The N-terminal methionine of bacterial acylphosphatase, the target here, offers a long, flexible, nonpolar side chain at a site assembled from loops, strands and helices. The binder is a nanobody of 118 residues. All structures and outcomes below are computed rather than measured, so read every effect on binding as a prediction.

Target sequence: MSLVRAHFLVKGFVQGVGFRYFVLRQAAALQLNGWVRNRYNGSVEGVVEGPEAEVKEFLDRCRRGPAWAEVKEVKVQYEEPRGETTFRIRSSV

Starting nanobody: QVQLQESGGGLVQPGGSLRLSCAASGFISSSSIMSWVRQAPGEGREWVSSILLRNGDKYYADSVKGRFTIARDNVKNTLYLLMDSLKSDDTAVYYCARFDRAARELSWGQGTQVTVSS

Folding the sequences together gives this model.
Amino acid sequence: MSLVRAHFLVKGFVQGVGFRYFVLRQAAALQLNGWVRNRYNGSVEGVVEGPEAEVKEFLDRCRRGPAWAEVKEVKVQYEEPRGETTFRIRSSV
Amino acid sequence: QVQLQESGGGLVQPGGSLRLSCAASGFISSSSIMSWVRQAPGEGREWVSSILLRNGDKYYADSVKGRFTIARDNVKNTLYLLMDSLKSDDTAVYYCARFDRAARELSWGQGTQVTVSS
């Protein structure tokens, strides 16, 4: 078992529906670090870092999303861990 | 250094119950999360359950919710997984893990085999 970092991009009807707060709650429940933000193209982007099994569960929860979101796709790219110490919402880009 | 050792696995029939134990040696800070993670043959590792040591909050994967219970005995420094209503899908090696979020330290044991078969 190892620490991993995943960069994720969520596409679909995922902005304006509380998705970033949903992500904060999942990160807190799984004790994962990273960040999440809206992108101006309508997607939600972030990174998540922690133990591999918990990161996998986090990504599965993002694929399901909160009840009023419509998640069409979650793109994932694994990266080298960078030592994230918190989880926070970042400014939109 | 934290050392973790799992025990209590075995062969059980569907519908049966088991209690897994994870004995910890060394100091485990209140900023730690302790978890059970399992790996079925030919599969990746799957998170099962966690307990946050700061406040005792417990979390479960949907596949085990209502059937498994995570518990901690602070006096014995031991983590438990009480498994009820076992199914063949629960067959796996079960690992105990501890993650100190502040220190970014991960420890895990060698695992204990659970086999659910008719």

Numbering runs sequentially along each chain and follows no antibody scheme. At the start, the nanobody's framework and CDR3 surround target M1, while CDR1 and CDR2 meet target A29, Q31 and E54. Each candidate is made from, and compared with, the reference, meaning the best design so far. All replacements are in the binder.

Q: In CDR3, L106 rests against target M1, S2, L3 and P51. What follows from L to T at position 106?

A: The candidate scores below the starting design, which remains the reference. No reliable binding pose emerges. Threonine is shorter and more polar than leucine, so it probably covers this largely nonpolar patch less well.

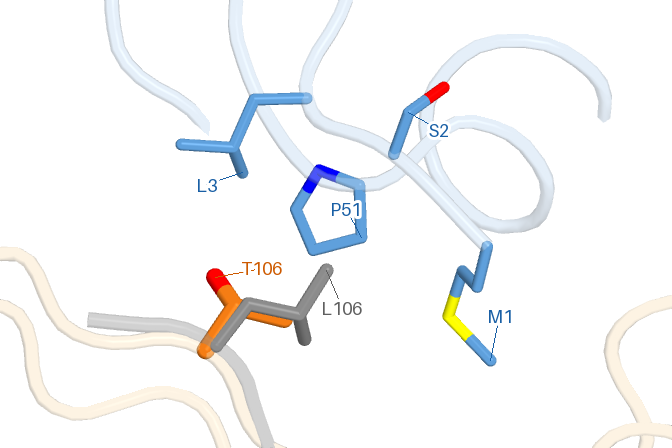
L to T at position 106, overlaid on the reference pose, with the old side chain gray, the new one orange, and target M1, S2, L3 and P51 blue. Only one of the repeated predictions is pictured each time, with dashes for its possible hydrogen bonds; the discussion ignores those that don't recur across predictions.

Q: The small CDR3 residue A97 touches target M1. How does A to L at position 97 fare?

A: The replacement is predicted to be deleterious, and A97 stays. The nanobody's placement becomes uncertain, perhaps because the space beside target M1 has room for a methyl group but not for leucine.

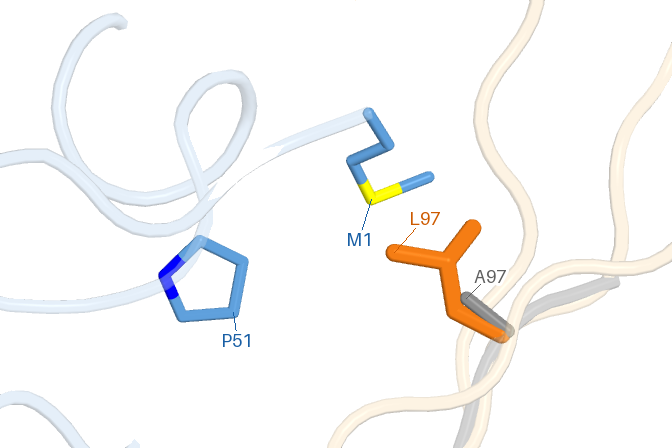
A to L at position 97, overlaid on the reference pose beside target M1 and P51.

Q: R104 in CDR3 forms a salt bridge with target E49 and lies against G83. What does R to Y at position 104 do?

A: The modelled interface improves, and this candidate becomes the reference. Y104 contacts target L3, E49 and G83 and hydrogen-bonds to E49. The likely advantage is that tyrosine keeps a polar link to the glutamate while its ring covers nearby nonpolar surface.

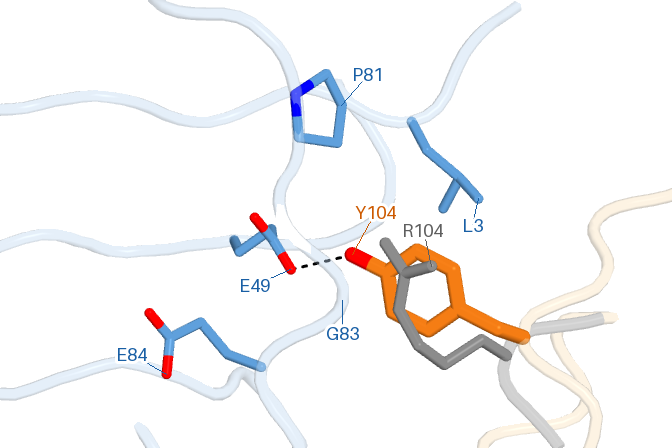
R to Y at position 104, with target L3, E49, P81, G83 and E84.

Q: F99 in CDR3 sits on target L3 and P51. What is the effect of F to Y at position 99?

A: It scores far below the reference and is set aside. With no dependable pose, the cause is a matter of inference: the added hydroxyl may be hard to accommodate among the present neighbours.

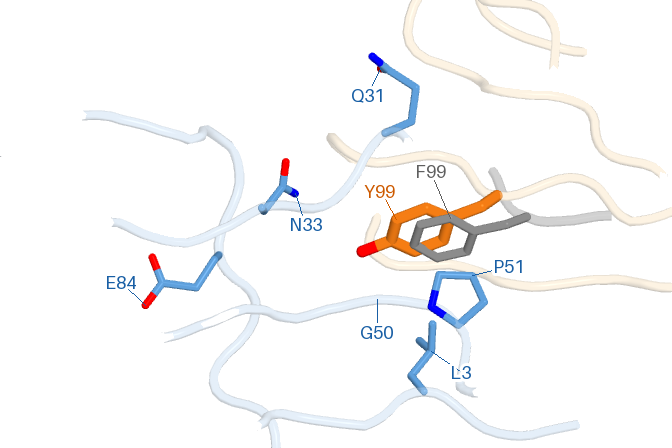
F to Y at position 99, with target L3, Q31, N33 and P51.

Q: R54 in CDR2 has no stable target contact, while Y104 touches target L3, E49 and G83 and hydrogen-bonds to E49. What comes of R to E at position 54 with Y to R at position 104?

A: The pair is predicted to be strongly deleterious, and neither replacement is kept. The complex cannot be modelled with confidence. Undoing the tyrosine gain probably contributes, although the charge reversal at position 54 may carry its own cost.

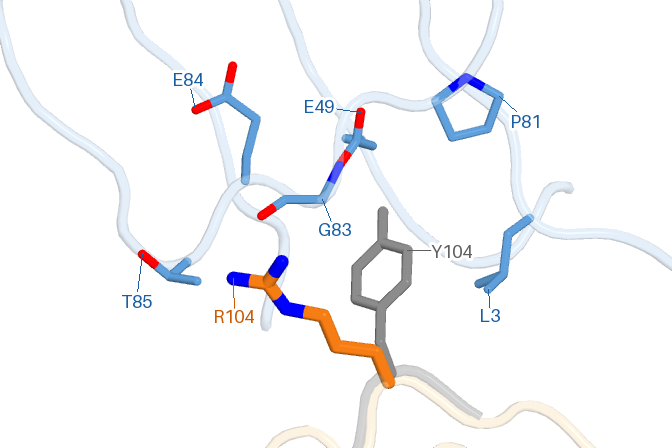
Y to R at position 104, overlaid on the reference pose near target L3, E49, P81 and G83.

Q: With F99 still against target L3 and P51, how does F to H at position 99 compare?

A: This candidate falls far below the reference, so phenylalanine remains. No trustworthy pose is found. Histidine's smaller, more polar ring is plausibly a poor partner for leucine and proline.

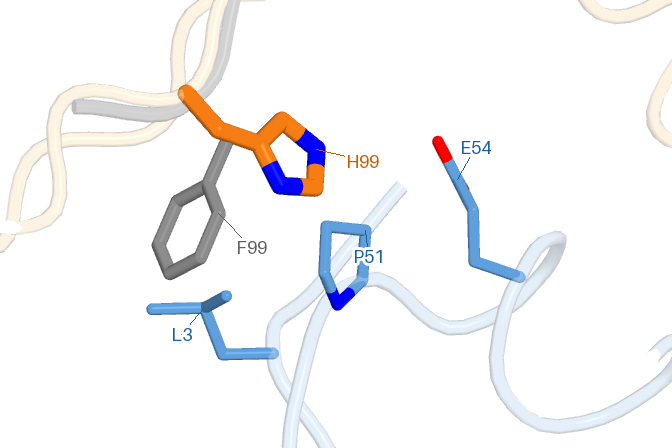
F to H at position 99, overlaid on the reference pose with target L3, P51 and E54.

Q: F99 covers target L3 and P51, and R101, also in CDR3, leans on target Q31 and hydrogen-bonds to Q31 and N33. What happens with F to Y at position 99 plus R to K at position 101?

A: The candidate scores above the reference and takes its place, carrying both replacements forward. Y99 keeps the contacts with target L3 and P51, K101 only grazes Q31 and N33, and binder Y104 loses its hydrogen bond to target E49. These contacts do not explain the gain. Yet only the lysine separates this candidate from the earlier Y99 candidate, which suggests that the tyrosine fits when position 101 lacks arginine's bulky tip.

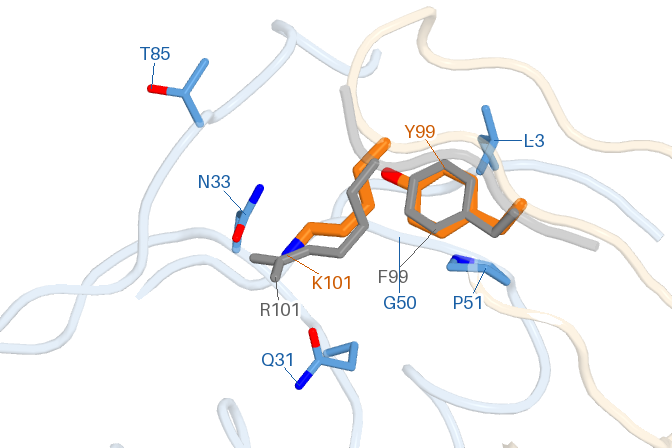
F to Y at position 99 and R to K at position 101, with target L3, Q31, N33 and P51.

Q: Y104 now lies against target L3, E49 and P81, and L106 against M1, S2, L3 and P51. What about Y to R at position 104 with L to I at position 106?

A: A large deterioration is predicted, and the reference stands. The nanobody has no well-defined placement. Both original side chains touch target L3, so packing there may suffer, but this candidate cannot divide the blame.

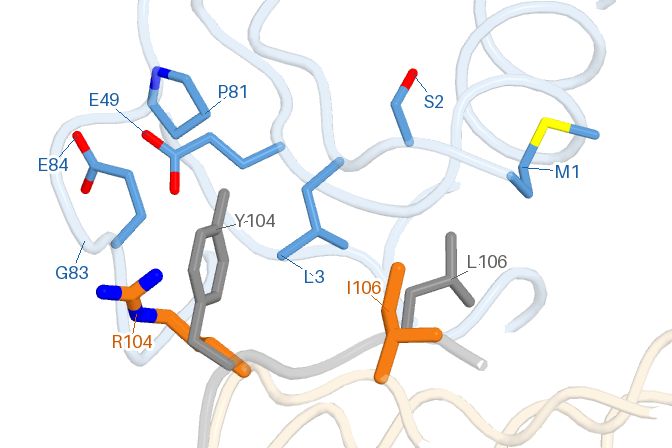
Y to R at position 104 and L to I at position 106, with target M1, S2, L3, E49 and P81.

Q: E105 in CDR3 just brushes target L3, whereas L106 spans M1, S2, L3 and P51. What results from E to A at position 105 with L to V at position 106?

A: The modelled interface deteriorates, and both replacements are dropped. A105 has no lasting contact, V106 reaches only target L3, and the nanobody shifts. Binder S30, S31 and S32 gain backbone hydrogen bonds to target Q31, but binder S35, V37 and R45 lose their contacts with target E54, A53 and M1, respectively. Valine may be too short to hold the target's N-terminus, though its effect is not isolated.

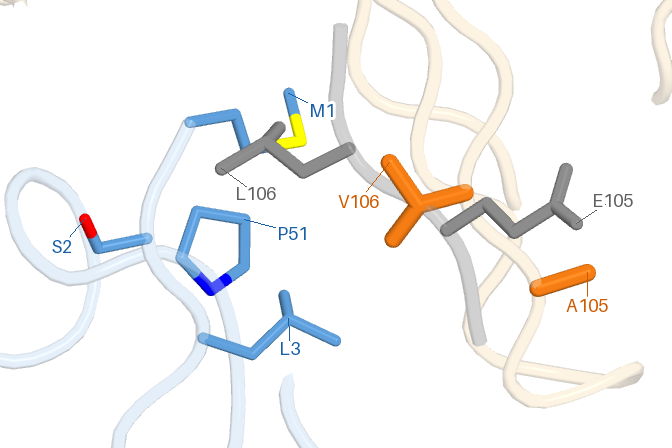
E to A at position 105 and L to V at position 106, with target M1, S2, L3 and P51.

Q: S50 in CDR2 makes only glancing contact with target E54, and Y104 meets L3, E49 and P81. How does S to N at position 50 fare alongside Y to I at position 104?

A: Together they score far below the reference and are discarded. N50 hydrogen-bonds to the backbone of target A29, while I104 scarcely reaches L3 and G83. Losing the broad aromatic ring is a likely cause, although the asparagine could also contribute.

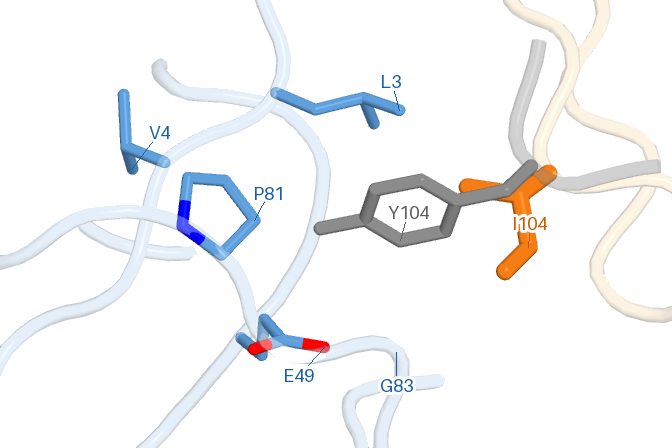
Y to I at position 104, with target L3, V4, E49, P81 and G83.

Q: K58 in CDR2 makes no persistent contact with the target. What does K to T at position 58 do?

A: It is predicted to be roughly neutral, and the reference keeps K58. Threonine likewise finds no steady partner, which probably explains why removing the charge matters so little.

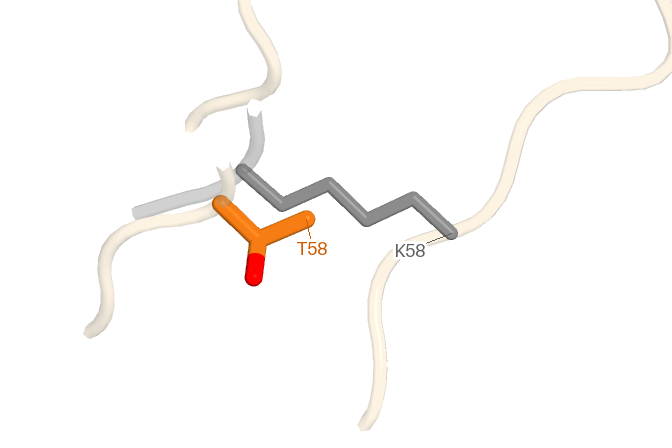
K to T at position 58, with no target residue near enough to draw.

Q: S30 in CDR1 has no regular target partner, and K101 lightly touches target Q31 and N33. What follows from S to D at position 30 with K to R at position 101?

A: The combination is predicted to be strongly deleterious and is not retained. No convincing pose emerges. It recreates the pairing of Y99 with R101 that fared badly before, supporting the idea that the two conflict, though the aspartate's role is unknown.

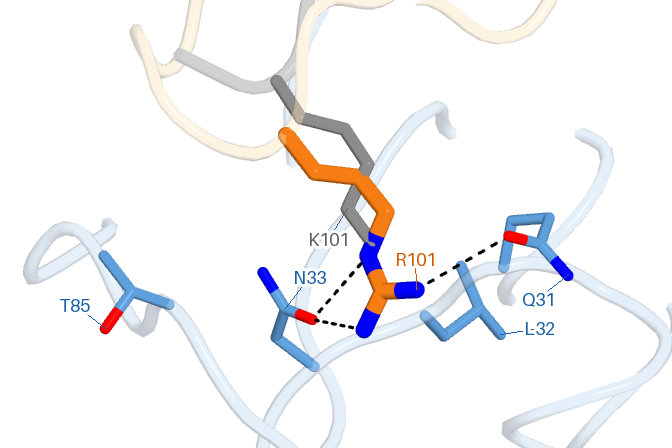
K to R at position 101, with target Q31, L32, N33 and T85.

Q: L106 contacts target M1, S2, L3 and P51. What happens with L to I at position 106 on its own?

A: The modelled interface deteriorates sharply, so leucine stays. I106 holds only target L3, and the nanobody moves. Binder S32 gains a backbone hydrogen bond to target Q31, and binder I33 meets target P51 and E54, while binder S35, V37 and R45 again lose their links to target E54, A53 and M1. The two isomers are similarly nonpolar, so shape is the likely issue: isoleucine, like threonine and valine, branches next to the backbone.

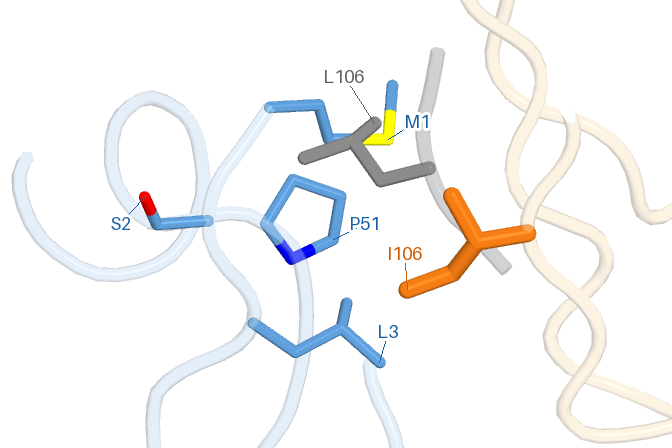
L to I at position 106, with target M1, S2, L3 and P51.

Q: L53 in CDR2 has no consistent contact with the target. How does L to A at position 53 compare?

A: The replacement is predicted to be beneficial, and the candidate becomes the reference. Binder A53 has no consistent contact either, so the contacts offer no explanation. An indirect effect on the shape of CDR2 is possible.

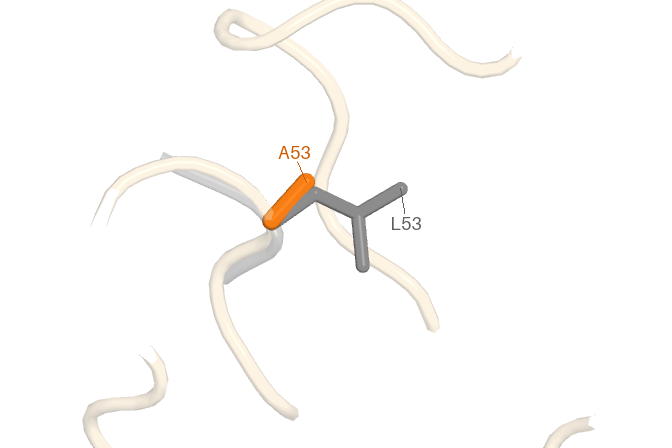
L to A at position 53, with no target residue close enough to show.

Q: In this reference, Y99 rests on target L3 and P51, and K101 hydrogen-bonds to target N33. What comes of Y to L at position 99 with K to T at position 101?

A: The candidate scores far below the reference, which is unchanged. Its binding arrangement is unresolved. Leucine lacks a flat ring and threonine may fall short of target N33, so either replacement could be responsible.

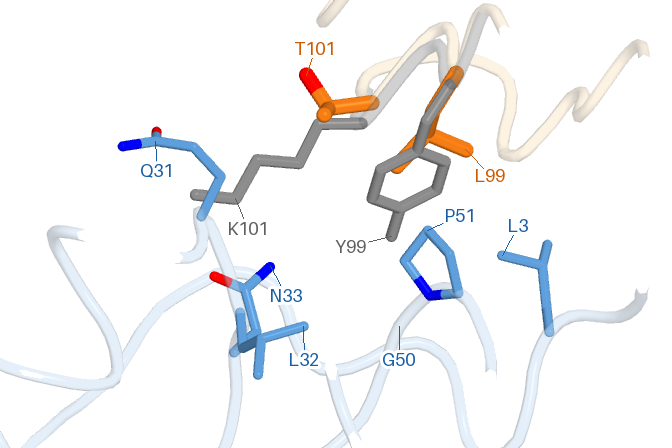
Y to L at position 99 and K to T at position 101, overlaid on the reference pose with target L3, Q31, N33 and P51.

Q: Y99 lies across target L3 and P51. What is the effect of Y to T at position 99?

A: It is predicted to be strongly deleterious, and tyrosine is kept. No pose can be assigned reliably. Threonine is probably too small to cover both target residues as a six-membered ring does.

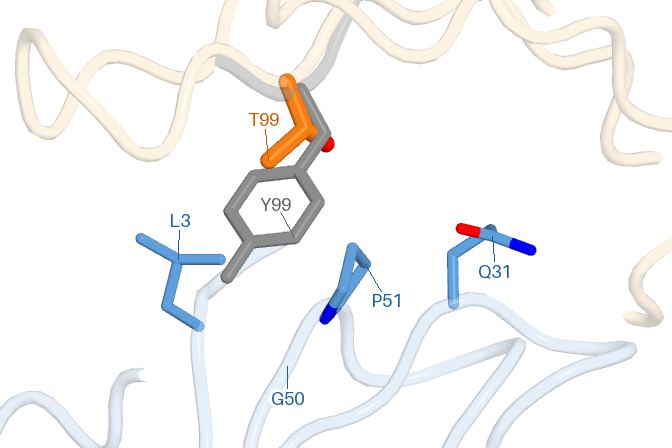
Y to T at position 99, overlaid on the reference pose with target L3, Q31, G50 and P51.

The best design overall combines L to A at position 53, F to Y at position 99, R to K at position 101 and R to Y at position 104. It scores far above the start, and its interface is predicted with confidence.

Final nanobody: QVQLQESGGGLVQPGGSLRLSCAASGFISSSSIMSWVRQAPGEGREWVSSILARNGDKYYADSVKGRFTIARDNVKNTLYLLMDSLKSDDTAVYYCARYDKAAYELSWGQGTQVTVSS

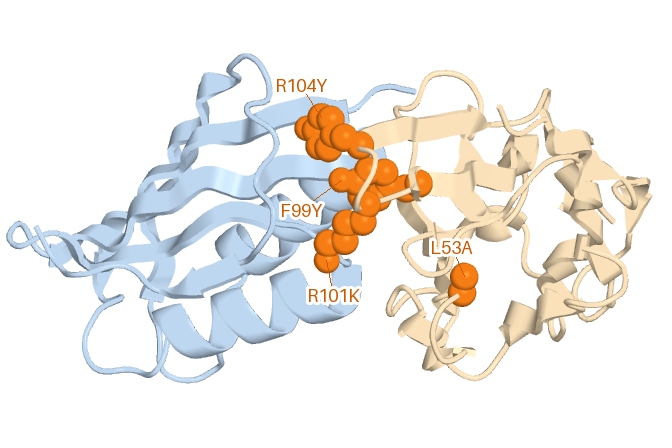
The whole final complex, with the target pale blue, the binder pale orange and the side chains that differ from the start as orange spheres.

Against this target, the predictions favor close nonpolar packing around M1, L3 and P51. In the binder, that means leucine at position 106, a six-membered aromatic ring at 99, and tyrosine at 104 across target L3, E49 and P81. Tyrosine at 99 is favored together with lysine at 101, which reaches target N33. Alanine is preferred to leucine at binder positions 53 and 97.

Several unchanged binder residues complete the modelled interface, though their alternatives are untested. V37, R45, Y95 and W108 gather around target M1, and R45 also forms a salt bridge with target E52. W47 covers target L30, A53, E54 and E57, S35 hydrogen-bonds to target E54, and I33 and L52 meet target Q31.

The predictions argue against β-branched side chains at 106, histidine or threonine at 99, arginine at 101 alongside Y99, and giving up the ring at 104.